Biochemist: The target is a thioesterase domain-containing protein from Rhodobacterales, possibly just one domain of it: MIAIETAQDFLKDNFAQWILDMGIEVTDMSDDGATLEIPITPHIERVGGIVCGQALSSLADTAMVFACFSAMDGFKPVATTNLETRFLSGAKGERITCAARVIKQGRSLIFCEATLTAMPSARAVASASATFFVPN

The starting binder is a nanobody: QVQLQESGGGLVQAGGSLRLSCAASGSDLDDDSMGWYRQAPGKEREFVAAISELGEPFYADSVKGRFTISRDNAKNTVYLQMNSLKPEDTAVYYCAVDGSDYDDKEYWGQGTQVTVSS

Predicted complex (target, then binder):
């Protein structure tokens, strides 16, 4: 099982700066999942004072990649082949937590889902799914 | 207009258990997230636990493994099962509901006292 500190170091060293600028932290790593979190700050809010969909989709994609790392027990690169995000409620509060898990791990494809929740209210703000290709 | 009534507080020895209930009236809360906060004397109100409208629970680190939140939508009620209570859990516990996107109001109960003696 990948340690949270190791996952956080990998995130810092290997992801694009604009992703890191959202303030992403890894808060949990499990056997087939990962939980990542961002603070809600003005630079990811849109008109109306809610978190923009681009930030939510980017958080979900990143969290599901880390769920893939957990399931593979390693930082083997994966490529997102599709990403679907359904926006359920306006996202406001102090932080967004994204819990991602692997639905199915095949030889070349890993299928994931994620839920995004605004805290501390615990309002479900988005759900996401994605498929990842595992190169040889 | 939503009204929230907490119950189940009281005095308990350290290591004991209590179950808090929060009954809502005035509206059906199936589509709302519901939660518990607490405030000890001289401290800021702090998050304890919440449960989303989809039934997913969330906990403050200080209560994980000891407290369990649940909801019964048929009874319009949220519960907080508090096990392995510690003196630092002593506080007034408040139930809260965060309304839908179209009703951007927060609703709070009057609070119920939980006192944990050593």
């Amino acid at each position: 099982m990948i340690a949270i500190e190791t996952a956080q170091d990998f995130l810092k060293d290997n992801f694009a700066q604009w992703i890191l600028d959202m303030g992403i932290e890894v808060t949990d790593m499990s056997d087939d999942g990962a939980t990542l979190e961002i603070p809600i700050t003005p630079h990811i809010e849109r008109v109306g004072g809610i978190v923009c969909g681009q930030a939510l989709s980017s958080l979900a994609d990143t969290a599901m990649v880390f769920a893939c790392f957990s399931a593979m027990d390693g930082f083997k690169p994966v490529a997102t082949t599709n990403l679907e995000t359904r926006f359920l409620s306006g996202a406001k509060g102090e932080r967004i937590t994204c819990a991602a898990r692997v639905i199915k791990q095949g030889r070349s494809l890993i299928f994931c889902e994620a839920t995004l929740t605004a805290m501390p209210s615990a309002r479900a703000v988005a759900s996401a799914s994605a498929t990842f290709f595992v190169p040889n | 207009q939503v009204q929230l009534q907490e119950s189940g507080g009281g005095l308990v020895q350290a290591g004991g258990s209590l179950r808090l209930s929060c009954a809502a009236s005035g509206s059906d809360l199936d589509d709302d997230s519901m939660g518990w906060y607490r405030q000890a004397p001289g401290k800021e109100r702090e998050f304890v636990a919440a449960i989303s409208e989809l039934g997913e629970p969330f906990y403050a680190d200080s209560v994980k493994g000891r407290f369990t939140i649940s909801r019964d939508n048929a009874k319009n009620t949220v519960y907080l099962q508090m096990n392995s209570l510690k003196p630092e859990d002593t506080a007034v516990y408040y139930c809260a509901v965060d309304g839908s996107d179209y009703d951007d109001k927060e609703y709070w109960g009057q609070g119920t006292q939980v006192t944990v003696s050593s």

Where does it sit?

Structural biologist: Against the target's strand residues Thr97, Thr115, Thr117, Met119 and Ala122 to Ala124, and loops carrying Ser89, Gly90, Lys92, Pro120 and Ser121. Several binder acids pair with target Arg123. Numbering runs sequentially along each chain, without an antibody scheme. All structures and binding effects here are computed predictions, not experimental results.

Biochemist: Each round changes the parent sequence, the best design so far. What about binder Glu56 to Trp with Asp101 to Glu?

Structural biologist: Glu56, in CDR2, rests on target Thr115. Asp101, in CDR3, touches target Ser89 and hydrogen-bonds to the Gly90 backbone. The pair is expected to hurt. No reliable binding pose emerges, so either the bulky ring or the longer acid could be responsible.

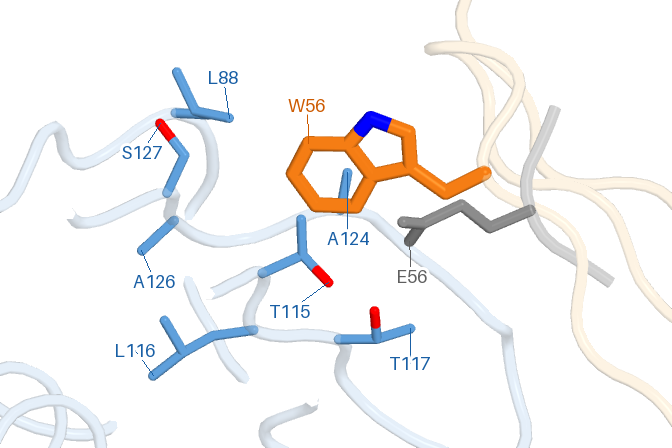
Glu56 to Trp near target Thr115 and Thr117, with the old side chain gray, the new one orange and target residues blue. Each close-up shows one of several predicted models, with close polar atoms joined by dashes; the text counts only contacts that most of the models share.

Biochemist: And Ser33 to Trp with Leu54 to Arg?

Structural biologist: Ser33, in CDR1, hydrogen-bonds to the target's Ser121 backbone and touches Ala122; Leu54, in CDR2, leans on target Ala124. The modelled interaction gets weaker, and the binder's placement becomes uncertain. Both replacements are bigger, so crowding is plausible.

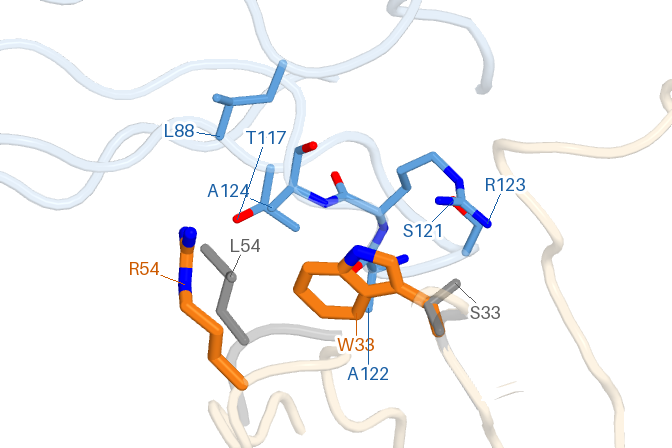
Ser33 to Trp and Leu54 to Arg, overlaid on the parent's pose near target Ser121 to Ala124.

Biochemist: Suppose we change Asp32 to Gly, Asp101 to Ser and Asp104 to Ile.

Structural biologist: Asp32, in CDR1, forms a salt bridge with target Arg123, and Asp104, in CDR3, with target Lys92. Asp101 holds the target's Gly90 backbone. The calculation disfavors the set and finds no dependable pose. Shedding so much charge pairing together may be the cost.

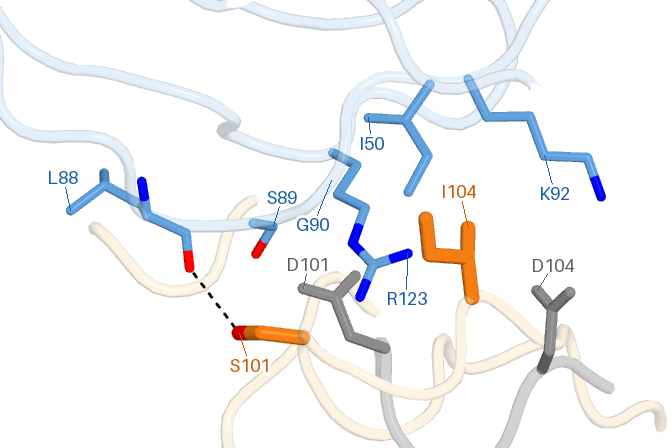
Asp101 to Ser and Asp104 to Ile near target Ser89, Gly90, Lys92 and Arg123.

Biochemist: What about Ser33 to Asn with Phe58 to Leu?

Structural biologist: Ser33 bonds to the target's Ser121 backbone, while Phe58, in CDR2, covers target Thr97, Thr117, Met119 and Ala122. This is expected to hurt. The pose is unresolved; leucine may cover that patch less well than a ring, though Asn33 could equally be at fault.

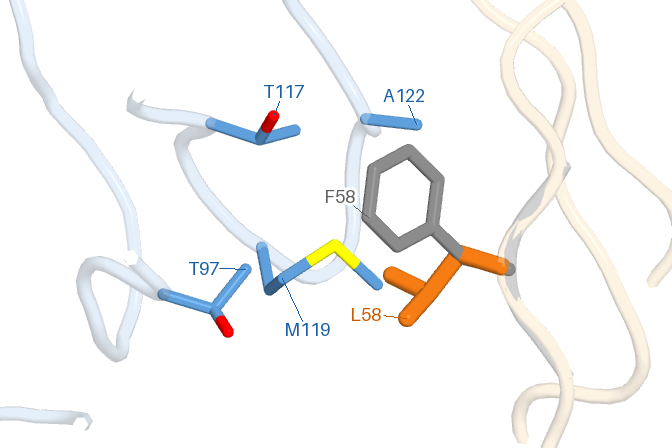
Phe58 to Leu, overlaid on the parent's pose near target Thr97, Thr117, Met119 and Ala122.

Biochemist: And Asp104 to Leu alone?

Structural biologist: Asp104 pairs with target Lys92. The modelled interaction weakens, with no trustworthy pose. In this parent, leucine apparently offers too little to replace the salt bridge.

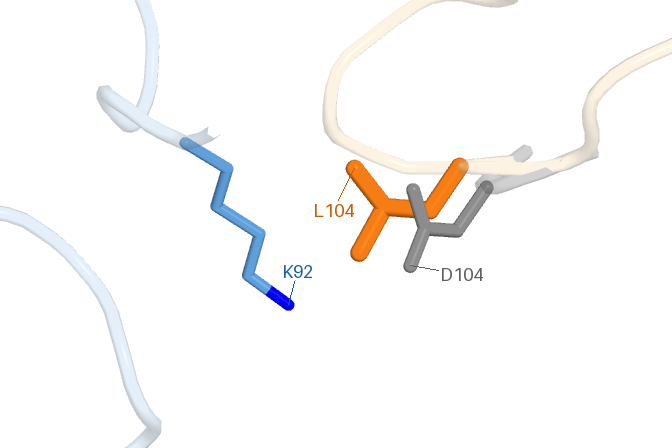
Asp104 to Leu beside target Lys92.

Biochemist: How about Ser52 to Glu with Asp98 to Glu?

Structural biologist: Ser52, in CDR2, only grazes target Ala122. Asp98, in CDR3, touches target Ser121 and forms a salt bridge with Arg123. The pair is disfavored by the calculation, which cannot place the binder with confidence. Longer acids may fit poorly here.

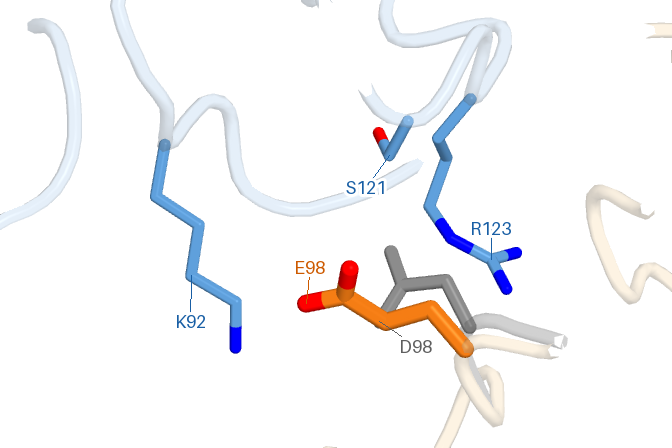
Asp98 to Glu, overlaid on the parent's pose near target Lys92, Ser121 and Arg123.

Biochemist: Take Asp31 to Asn with Ser33 to Asn.

Structural biologist: Asp31, in CDR1, bonds through its backbone to target Arg123, and Ser33 to the target's Ser121 backbone. These changes are expected to hurt, again without a settled pose. Asparagine keeps the backbone at 31, so suspicion leans toward Asn33, although the lost charge could matter.

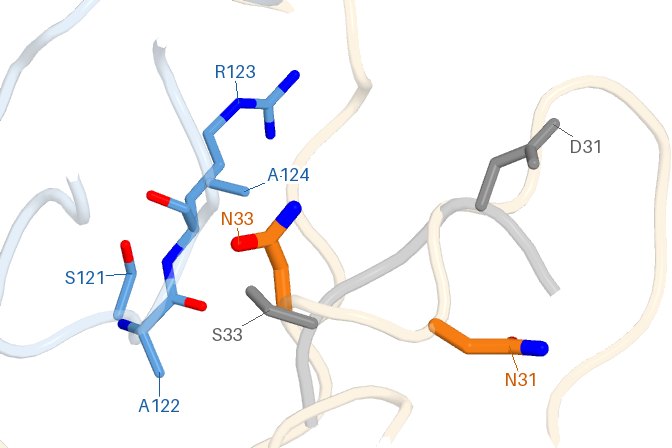
Asp31 to Asn and Ser33 to Asn near target Ser121 to Ala124.

Biochemist: What does Asp98 to His do?

Structural biologist: Asp98 lies against target Ser121 and pairs with Arg123. The modelled interaction gets stronger. His98 packs against both without the salt bridge, and binder Ser33 now touches Arg123 too. With other acids nearby, a flat, mostly neutral ring may serve the arginine better than another charge. His98 enters the parent sequence.

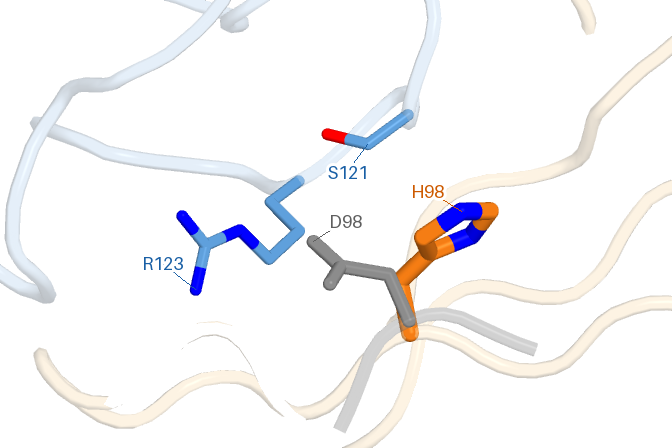
Asp98 to His beside target Ser121 and Arg123.

Biochemist: Then His98 to Glu?

Structural biologist: His98 rests on target Ser121 and Arg123. The calculation strongly disfavors this, and no clear pose survives. Both acids trail histidine, suggesting that shape matters more here than opposite charge.

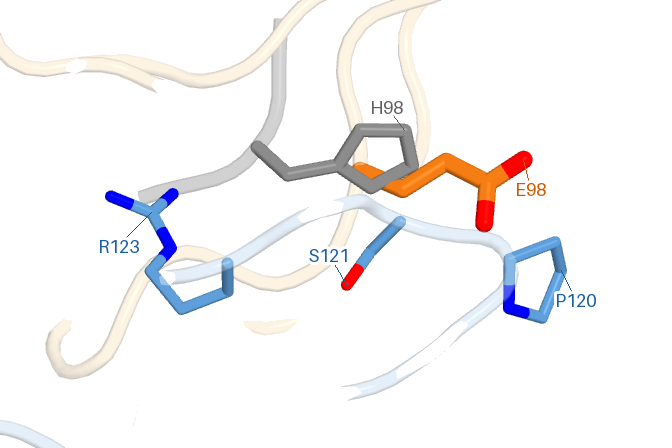
His98 to Glu near target Pro120, Ser121 and Arg123.

Biochemist: Consider Leu54 to Asp, Gly99 to Leu and Asp104 to Leu.

Structural biologist: Leu54 touches target Ala124. Gly99, in CDR3, bonds through its backbone to target Arg123, which is also Asp104's salt-bridge partner in this parent. The modelled interaction gets weaker. Leu99 keeps its bond, Leu104 packs on target Gly90, Lys92 and Arg123, and the backbones of binder Leu104 and Lys105 bond to Arg123. But Asp54 makes no lasting contact, binder Glu53 leaves Ala124, and Ser33 leaves Arg123. The CDR2 losses may outweigh the gains.

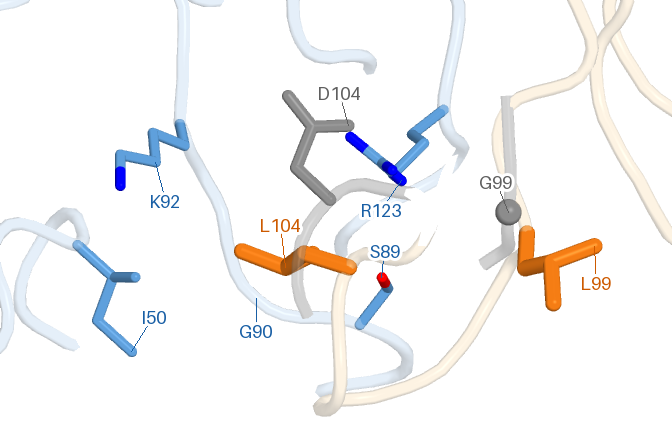
Gly99 to Leu and Asp104 to Leu near target Gly90, Lys92 and Arg123.

Biochemist: And just Gly99 to Leu with Asp104 to Leu?

Structural biologist: Both old residues engage target Arg123, as before. This pair is expected to help. The same CDR3 contacts appear, plus a backbone-to-backbone bond between binder Asp101 and target Gly90, and CDR2 stays put. That singles out Asp54 as the previous round's liability. Leu104 probably suits the hydrocarbon stems of target lysine and arginine, but it was disfavored alone, so it seems to need Leu99, His98 or both. Both leucines are kept.

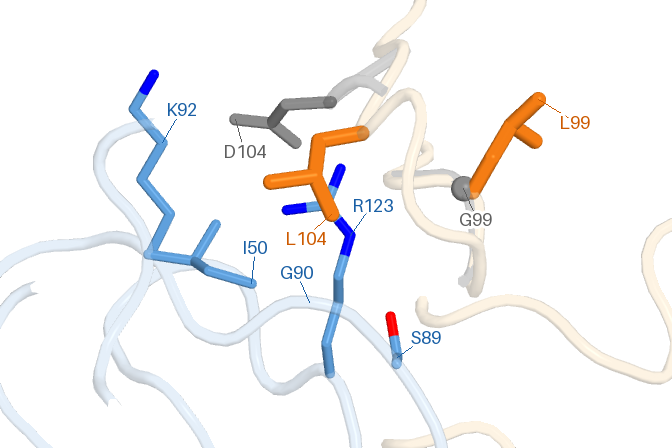
Gly99 to Leu and Asp104 to Leu beside target Ile50, Ser89, Gly90, Lys92 and Arg123.

Biochemist: What about Ser33 to Ala, Ala50 to Leu and Ser100 to Tyr?

Structural biologist: Ser33 bonds to the target's Ser121 backbone and touches Arg123. Ala50, in CDR2, skims target Pro120 to Ala122; Ser100, in CDR3, skims target Leu88, Ser89, Arg123 and Ala124. The modelled interaction gets much weaker, with no credible pose. Alanine lacks the hydroxyl, and the larger residues may not fit, but these causes cannot be separated.

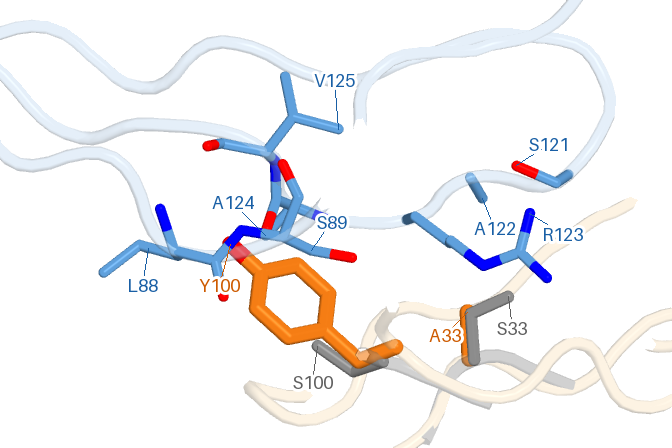
Ser33 to Ala and Ser100 to Tyr, overlaid on the parent's pose near target Leu88, Ser89 and Ser121 to Ala124.

Biochemist: And Ser52 to Ala with Phe58 to Val?

Structural biologist: Ser52 brushes target Ala122, while Phe58 spans target Thr97, Thr117, Met119 and Ala122. This is expected to hurt badly. Ala52 still brushes Ala122, but Val58 reaches only Met119. Binder Glu53 and Leu54 lose target Ala124, although Ser100 gains a bond to its backbone. Valine is probably too small for the patch.

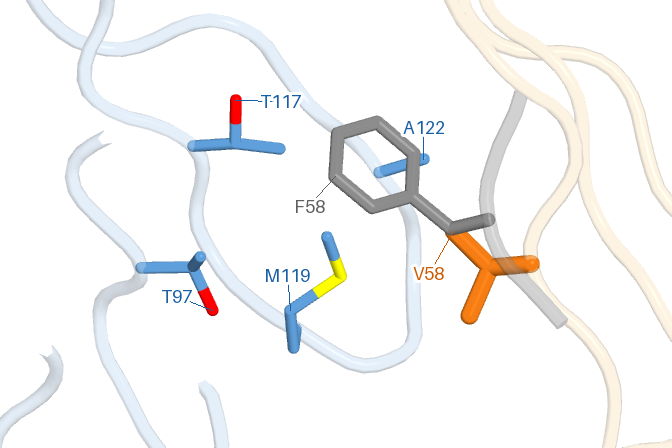
Phe58 to Val near target Thr97, Thr117, Met119 and Ala122.

Biochemist: Now Leu29 to Ile, Glu53 to Ser and Glu56 to Ile.

Structural biologist: Leu29, in CDR1, has no consistent target contact. Glu53, in CDR2, touches target Ala124 and bonds to its backbone, and Glu56 now only grazes target Thr115. The calculation strongly favors the set. Ile29 remains out of contact and Ser53 hardly reaches Ala124, but Ile56 and Leu54 both pack on Thr115. Nonpolar packing there, with fewer acids to strip of water, may explain it, though no change is isolated. All three carry forward.

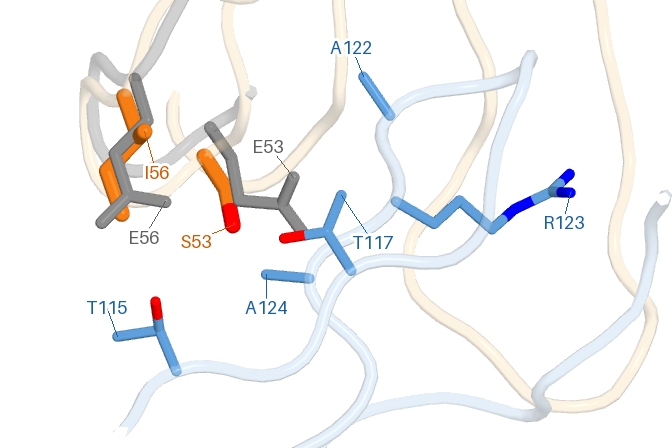
Glu53 to Ser and Glu56 to Ile near target Thr115, Thr117 and Ala124.

Biochemist: How about Leu54 to Asp with Tyr102 to Trp?

Structural biologist: Leu54 sits on target Thr115 and Ala124; Tyr102, in CDR3, on target Ile50, Ser89 and Gly90. The modelled interaction weakens. Trp102 trades Ile50 for target Phe87 and Leu88, while Asp54 loses contact. Binder Ile56 also leaves Thr115, and framework Tyr37 loses its bond to the target's Pro120 backbone. Again, an acid at 54 seems ill suited to this uncharged surface.

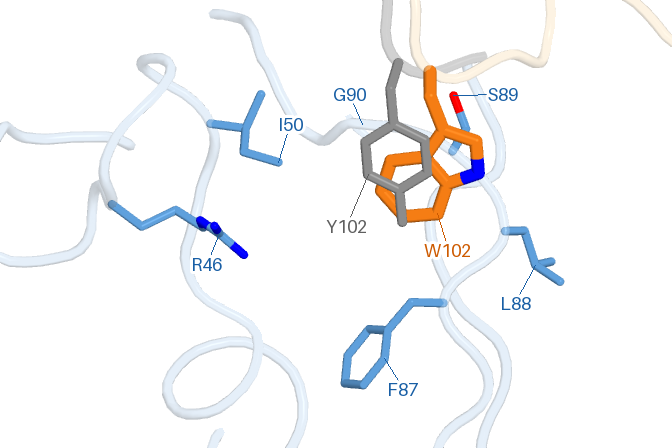
Tyr102 to Trp near target Ile50 and Phe87 to Gly90.

Biochemist: And Asp32 to Asn with Tyr102 to Trp?

Structural biologist: Asp32 by now has no regular target contact, and Tyr102 lies on target Ile50, Ser89 and Gly90. This is expected to help. Trp102 keeps those partners and adds target Phe87 and Leu88. Binder Tyr37 packs on target Pro120, and Ser100 bonds to the target's Ala124 backbone. The broader ring is the likelier cause, although Asn32, still out of contact, may act indirectly. Both join the parent sequence.

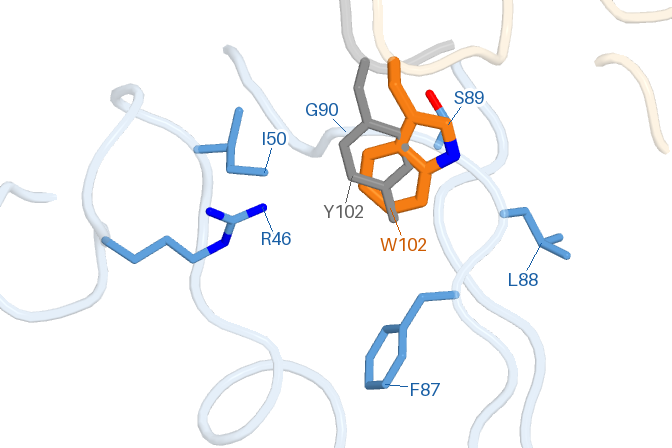
Tyr102 to Trp beside target Ile50, Phe87, Leu88, Ser89 and Gly90.

Biochemist: What about Phe58 to Val with Ser100 to Thr?

Structural biologist: Phe58 covers target Thr97, Thr117 and Met119, and Ser100 bonds to the target's Ala124 backbone. The calculation strongly disfavors the pair. Val58 again retains only Met119, and Thr100 gives up the bond to touch target Leu88 and Ser89. Both losses may count, though Val58 is common to two large setbacks.

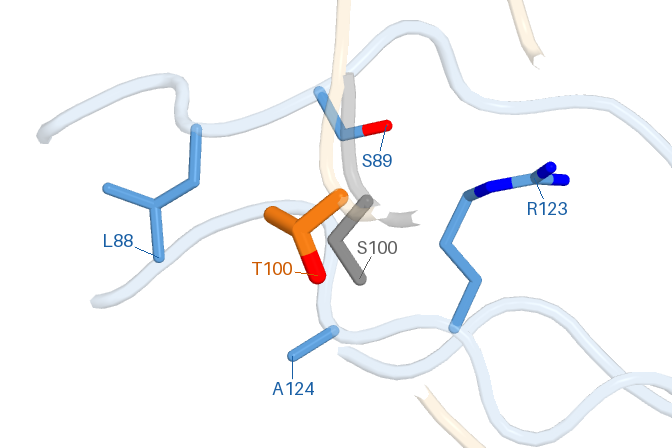
Ser100 to Thr near target Leu88, Ser89, Arg123 and Ala124.

Biochemist: Which design comes out best?

Structural biologist: The one with Ile29, Asn32, Ser53, Ile56, His98, Leu99, Trp102 and Leu104. Its modelled interaction is much stronger than the starting design's, and its interface is predicted with confidence: QVQLQESGGGLVQAGGSLRLSCAASGSDIDDNSMGWYRQAPGKEREFVAAISSLGIPFYADSVKGRFTISRDNAKNTVYLQMNSLKPEDTAVYYCAVHLSDWDLKEYWGQGTQVTVSS

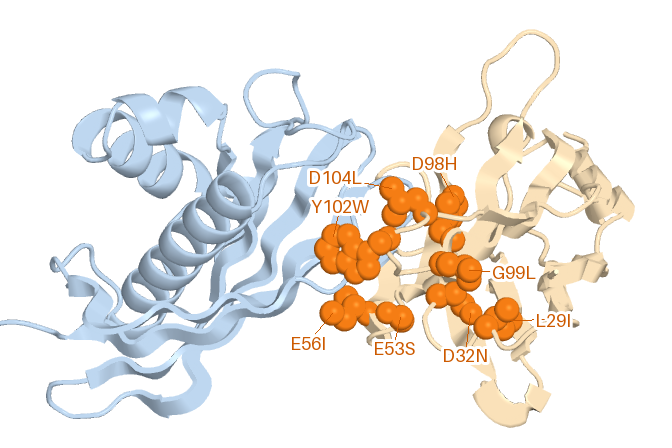
The final complex, with the target pale blue, the binder pale orange and side chains that differ from the start as orange spheres.

Biochemist: So what does this target want from a binder?

Structural biologist: The predictions favor close packing and bonds involving backbone over abundant salt bridges. Around target Arg123, they favor histidine at binder 98 and leucines together at 99 and 104, with the backbones of 99, 104 and 105 bonding to the arginine. A broad aromatic at 102 covers target Ile50 and Phe87 to Gly90, beside Asp101's backbone bonds.

On the strands, they favor Phe58 over target Thr97, Thr117 and Met119, and aliphatic Leu54 and Ile56 against Thr115. Framework Tyr37 and Phe47 hold the target's Pro120 region. Small serines at 33 and 100 bond to the target backbone at Ser121 and Ala124.

They argue against an acid at 54 or 98, and against Leu104 without its supporting changes. Shrinking Phe58 or replacing Ser33 or Ser100 also looks costly, though those changes are only seen in combination with others.